A surface rich in arginine and other polar residues poses a chemical problem: water already suits it well, so a binder must repay every interaction with water that it displaces. The site here, on a helicase-associated domain-containing protein from Streptomyces, is such a surface. All structures and binding effects below are predicted by computer, not measured in a laboratory.

Target: MRAGPRLEPAAEDEKPKPRTSQADKWAANLAAARQFYEREGHLRVPRKHIERIVGEDQEERELRLGAWIGNQGSRAATLSPERAEQLSAIGMRWT

Starting minibinder: LSPDTAFDGLDDYQEYLSDRDFKTIDNLMIEVAKRGHGERMYRELRRIFSQNMGNFPLYAQRIIRRLLVRLRRALEEDLRRRAAAQ

Folding the sequences together gives this model.
């Protein structure tokens, strides 16, 4: 029995990869921010700063943490309470 | 399309946009989060992304096109909900 076939071959139908791996963009940037905070004691990240994190597969990822932190600050009103708390817990200042 | 996730990935495009264009896009996305979708906001986002599409790497072009499709669908869904409430 075949149900709900696609009209077009738009997406890859290969074996699924974990959707919640280190590649989740929010989680990756939050991890970079936490790493910076634990190292530096604050989250005043220079705008151009790039932070490197190491994933489960030992793959290094370079994240533009300075820009990302600044962008979260400018969007503070749009963040869910949960996301805002995650950043507050690691030293984010909202002004 | 939730306001929280509307910004996921947007920051990856920042390096391919002028500061002015990025700020314009960011402000439009904030307005989407506050007031929902509007035809004017969709047209402005489509315009800015289309004008800069050649500056993005191919993987980003694909992601941006999918973003625009999702925004259009959200706009159409909002219009349907308003019509159904009549």
């Amino acid at each position: 029995m075949r149900a709900g076939p696609r009209l077009e071959p738009a997406a890859e139908d290969e074996k699924p990869k974990p959707r919640t791996s280190q590649a989740d963009k929010w989680a990756a940037n939050l991890a970079a921010a936490r790493q910076f905070y634990e190292r530096e004691g604050h989250l005043r990240v220079p705008r151009k700063h790039i932070e490197r994190i190491v994933g489960e597969d030992q793959e290094e990822r370079e994240l533009r943490l300075g820009a990302w932190i600044g962008n979260q600050g400018s969007r503070a009103a749009t963040l869910s309470p949960e996301r805002a708390e995650q950043l507050s817990a690691i030293g984010m200042r909202w002004t | 399309l939730s306001p929280d996730t509307a910004f996921d990935g947007l920051d990856d495009y920042q390096e391919y946009l002028s500061d002015r264009d990025f700020k314009t896009i960011d402000n439009l996305m904030i307005e989407v989060a506050k007031r929902g979708h509007g035809e004017r906001m969709y047209r402005e986002l489509r315009r800015i992304f289309s004008q800069n599409m050649g500056n993005f790497p191919l993987y980003a072009q694909r992601i941006i096109r999918r973003l625009l499709v999702r925004l259009r669908r959200a706009l159409e869904e909002d219009l349907r909900r308003r019509a159904a409430a009549q």

Each step changes the binder and is compared with the reference, the best design so far. The first reference is the starting design, whose placement on the target is uncertain.

Q: What does threonine in place of Ile30 do?

A: The variant is predicted to bind more tightly and becomes the reference. The binder now has a defined position, with Thr30, in its second helix, grazing the target's Arg75 and Thr78. Such light contact does not explain the gain.

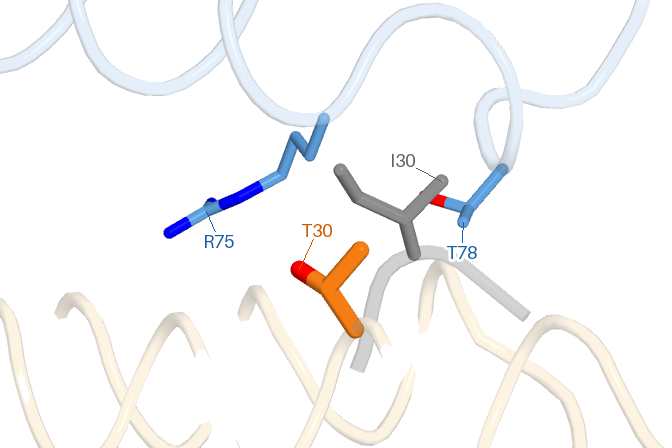
Threonine (orange) in place of Ile30 (gray, overlaid on the new pose), near the target's Arg75 and Thr78 (blue). Throughout, dashed lines are the polar contacts of just the one model drawn; only those that persist from model to model count as bonds in the text.

Q: What about glutamine in place of Asp26, in the same helix?

A: The predicted effect is strongly negative, and the change is dropped. Asp26 forms a salt bridge with the target's Arg75, which neutral glutamine cannot do, and the variant has no reliable placement. This reference may depend on that charge pair.

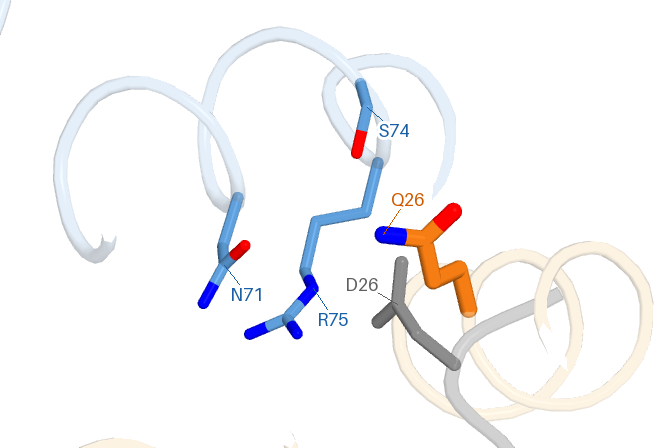
Glutamine in place of Asp26, overlaid on the earlier pose beside the target's Asn71, Ser74 and Arg75.

Q: How does the binder fare with serine in place of Tyr13 and asparagine in place of Gln14?

A: It is predicted to bind much more weakly, so the reference stands. In the first helix, Gln14 hydrogen-bonds to the target's Asn71, while Tyr13 has no lasting target contact. With both shortened, the placement becomes uncertain, and neither change can be blamed individually.

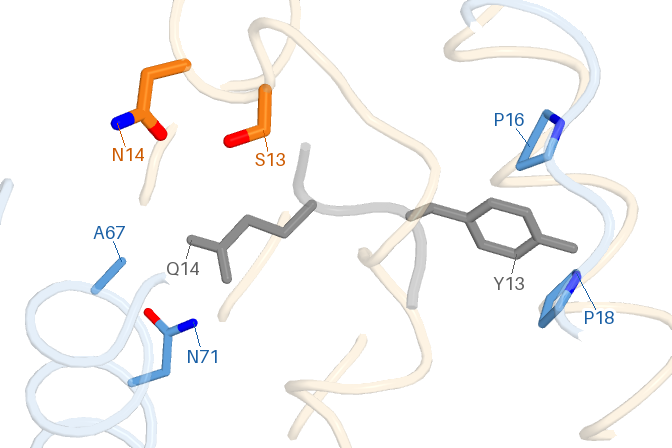
Serine in place of Tyr13 and asparagine in place of Gln14, overlaid on the earlier pose near the target's Pro16, Pro18, Ala67 and Asn71.

Q: What follows from leucine in place of Gly36?

A: This is predicted to be very helpful and is carried forward. Neither residue at this loop position keeps contact with the target, so contacts offer no explanation. Replacing flexible glycine might steady the binder's own fold.

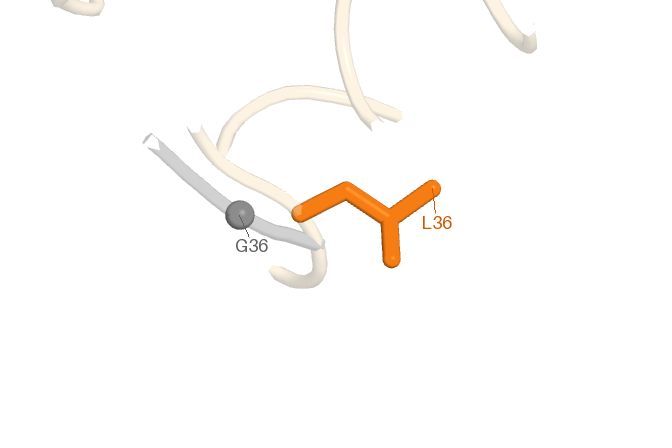
Leucine in place of Gly36, with no target residue close enough to show.

Q: What happens with leucine in place of Gly9, together with glutamine in place of Asp26?

A: The predicted effect is positive, and both changes are kept. Leu9, in the first helix, brushes the target's Gln22, where glycine had no steady contact. Position 26 trades a salt bridge with the target's Arg75 and a hydrogen bond to Ser74 for a hydrogen bond to Asn71. The binder's Asp4 takes over Arg75, Asp11 releases it, and Lys23 bonds to Ser74. This redistribution may be why Gln26 is now tolerated, but credit belongs to the pair.

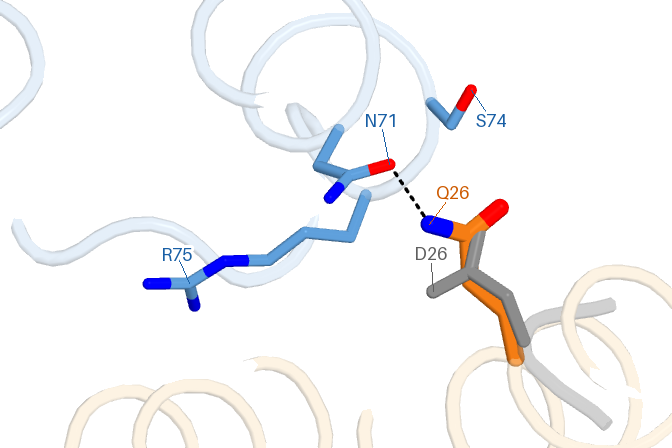
Glutamine in place of Asp26, with the target's Asn71, Ser74 and Arg75.

Q: What does asparagine in place of Asp4 do?

A: Binding is predicted to be far weaker, and Asp4 stays. From the first helix, it forms salt bridges with the target's Arg75 and Arg83 and hydrogen-bonds to Ser80 and its backbone. Asparagine still lies against Arg83 and bonds to Ser80, but loses the bridges and the backbone bond. The binder's Asp11 and Gln26 turn to Arg75, and Lys23 releases Ser74. Since the shape hardly differs, the missing charge is the likely cause.

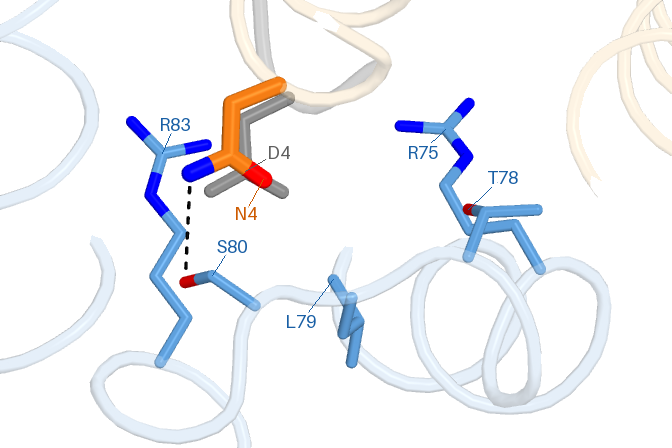
Asparagine in place of Asp4, among the target's Arg75, Thr78, Leu79, Ser80 and Arg83.

Q: And valine in place of Ala33?

A: It is predicted to be harmful and is not kept. Both side chains rest against the target's Thr78 from the second helix, but the binder's Gln26 loses its bond to Asn71. Branched valine may be too bulky for this close approach.

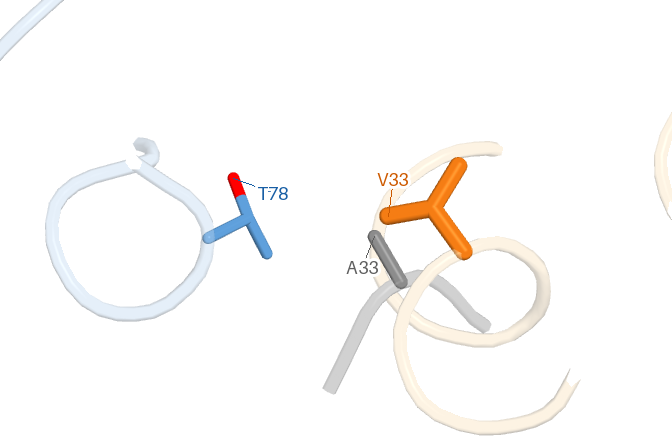
Valine in place of Ala33, facing the target's Thr78.

Q: What comes of asparagine in place of Leu9?

A: Predicted binding is about the same, so Leu9 remains. The binder shifts, yet asparagine skims the target's Gln22 just as leucine does. A hydrophobic side chain seems unnecessary here.

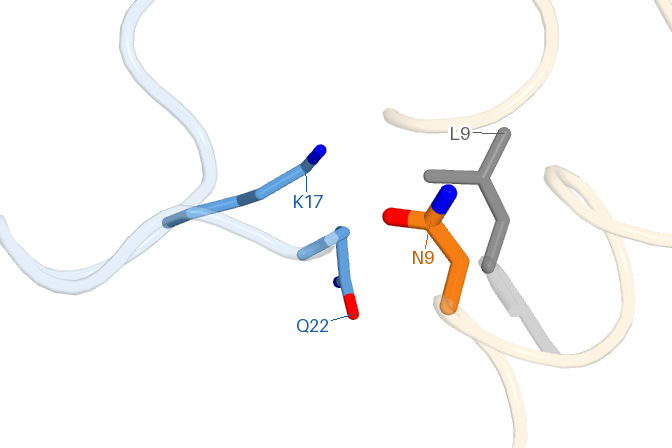
Asparagine in place of Leu9, near the target's Lys17 and Gln22.

Q: How does tyrosine in place of Ala33 fare?

A: The predicted effect is strongly negative, and alanine stays. Despite its size, tyrosine only grazes the target's Thr78, and the binder's Gln26 moves its bond to the backbone of Asn71. Together with valine, this suggests little room for bulk.

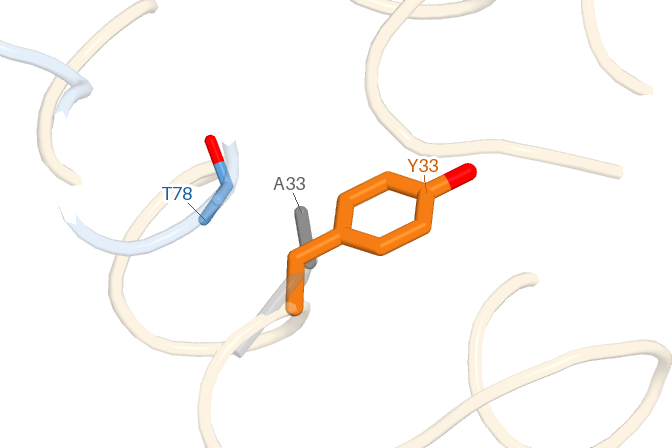
Tyrosine in place of Ala33, beside the target's Thr78.

Q: What about asparagine in place of Gln14, by itself?

A: It is predicted to be harmless but no better, so Gln14 remains. The shorter amide only brushes the target's Ala67 and Asn71. The binder's hydrogen bonds to Asn71 from positions 14 and 26 disappear, so they seem dispensable. This casts suspicion on the Tyr13 change in the earlier pair, although that reference was different.

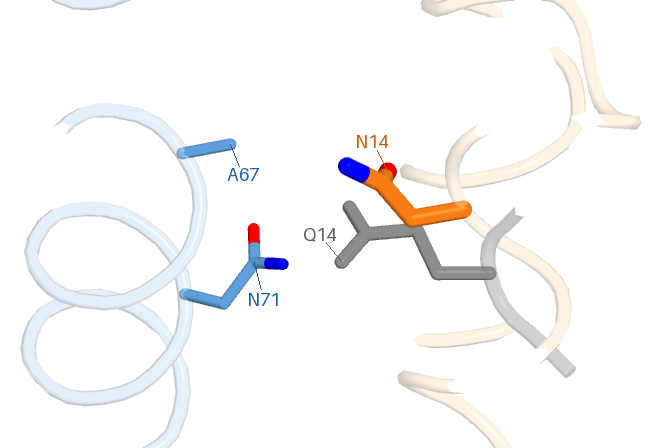
Asparagine in place of Gln14, near the target's Ala67 and Asn71.

Q: What does serine in place of Gln26 do?

A: The variant is predicted to bind more weakly and is set aside. Short serine gives up the bond to the target's Asn71 and just reaches Arg75. The binder shifts, its Asp11 replaces Asp4 at Arg75, and its Lys23 loses Ser74. That wider rearrangement probably matters more than the Asn71 bond.

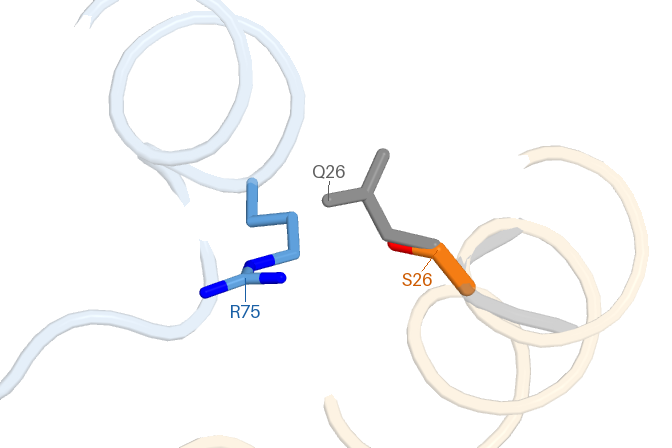
Serine in place of Gln26, with the old side chain overlaid on the new pose near the target's Arg75.

Q: What happens with isoleucine in place of Thr30, restoring the original residue?

A: The change is predicted to be helpful and enters the reference. Threonine lightly touches the target's Ser74, Arg75 and Thr78, whereas isoleucine fits against Ser74 and Arg75. Arginine's hydrocarbon stem can plausibly support such packing. The earlier preference for threonine suggests that this benefit depends on the rest of the binder.

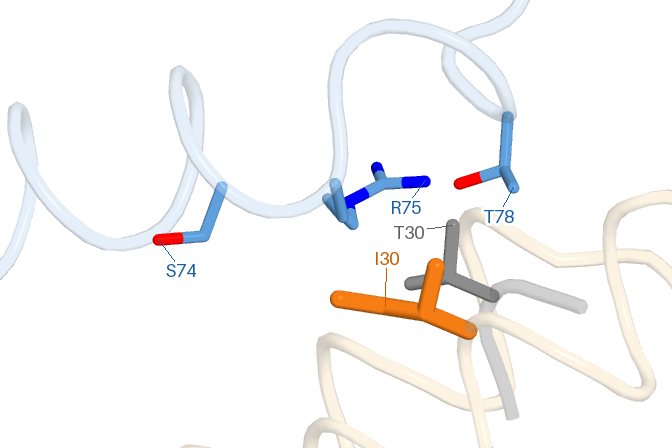
Isoleucine in place of Thr30, with the target's Ser74, Arg75 and Thr78.

Q: What is the effect of glutamate in place of Asp8?

A: The predicted effect is negative, so Asp8 stays. Either acid, in the first helix, lies against the target's Gln22 and forms a salt bridge with Arg83. The binder shifts, however, bringing its Phe7 onto Thr78. The contacts show no clear loss, but the extra methylene may force a poorer fit.

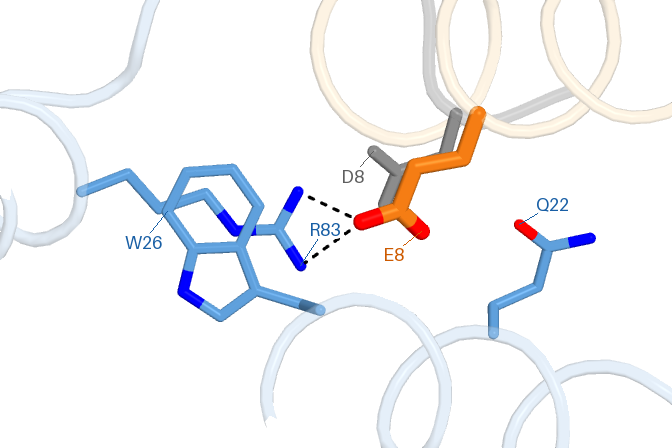
Glutamate in place of Asp8, with the target's Gln22, Trp26 and Arg83.

Q: What about valine in place of Asp4 with glutamate in place of Lys23?

A: The pair is predicted to bind much more weakly and is discarded. Valine loses aspartate's salt bridges and hydrogen bonds, merely brushing the target's Thr78, Leu79 and Ser80. Position 23, in the second helix, swaps its bond to the target's Ser74 for a salt bridge with Arg47. The binder moves, its Asp11 takes Arg75, and its Ala33 leaves Thr78. The result fits a need for charge at position 4, though the changes cannot be separated.

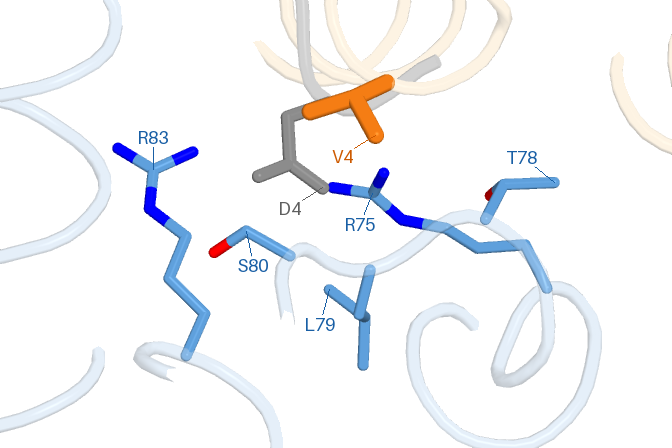
Valine in place of Asp4, near the target's Arg75, Thr78, Leu79, Ser80 and Arg83.

Q: How does phenylalanine in place of Ile30 fare?

A: No real change in binding is predicted, and Ile30 remains. The ring keeps contact with the target's Arg75 and exchanges Ser74 for Ala77 and Thr78, while the binder's Asp11 settles against Asn71. The patch apparently accepts either hydrophobic shape.

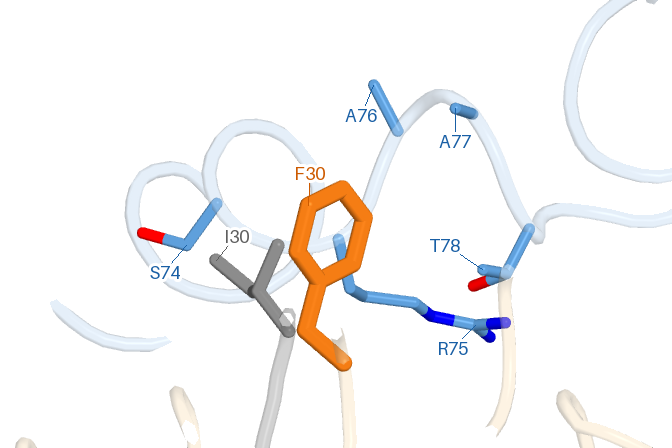
Phenylalanine in place of Ile30, along the target's Ser74, Arg75, Ala76, Ala77 and Thr78.

Q: And lysine in place of Arg66?

A: The predicted effect is neutral, leaving the reference as it is. The binder shifts, but this fourth-helix position keeps its charge and has no lasting target contact either way.

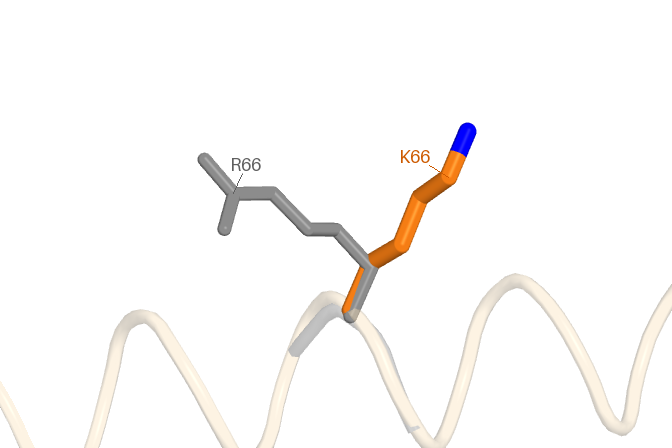
Lysine in place of Arg66, with the old side chain overlaid on the new pose and no target residue close enough to show.

Q: What does glutamate in place of Lys34 do?

A: It is predicted to be harmless, without a gain, so Lys34 stays. Both second-helix side chains only skim the target's uncharged Ala77 and Thr78, and the binder's Asp11 comes against Asn71. With no charged partner here, reversing the charge seems to matter little.

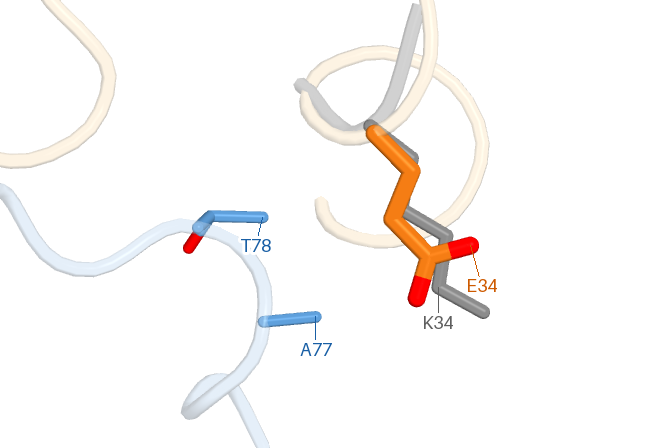
Glutamate in place of Lys34, near the target's Ala77 and Thr78.

The best design carries leucine in place of Gly9, glutamine in place of Asp26 and leucine in place of Gly36. It has a confidently modelled interface and is predicted to bind far more tightly than the start.

Final minibinder: LSPDTAFDLLDDYQEYLSDRDFKTIQNLMIEVAKRLHGERMYRELRRIFSQNMGNFPLYAQRIIRRLLVRLRRALEEDLRRRAAAQ

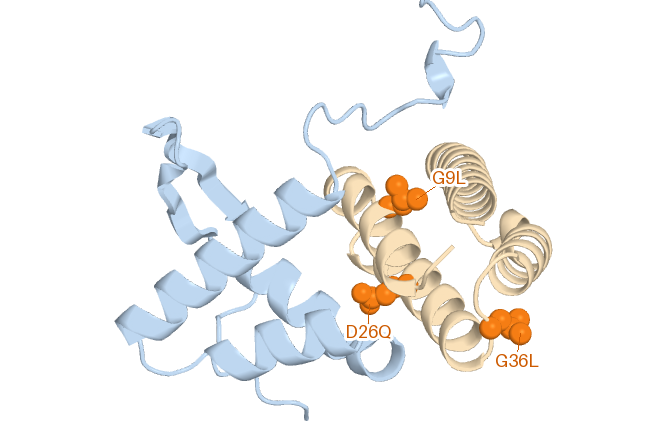
The final complex, with the target pale blue, the binder pale orange and side chains that differ from the start as orange spheres.

For this target, the predictions favor a first helix that presents acids to its positive charges. The binder's Asp4 has the clearest support, engaging the target's Arg75, Ser80 and Arg83, and aspartate is preferred to glutamate at position 8, also facing Arg83. The binder's Asp12 and Glu15 pair with the target's Lys25 and Arg64, and its Pro3, Phe7 and Phe22 lie against Thr78, Arg75 and Asn71 respectively, though none of these is tested.

In the second helix, the predictions favor glutamine over serine at position 26, isoleucine or phenylalanine at 30 against the target's Arg75, and small alanine at 33 against Thr78. Away from the interface, they prefer leucine to glycine at 36. They argue against removing the charge at 4, lengthening the acid at 8, enlarging 33, or shortening 13 and 14 together.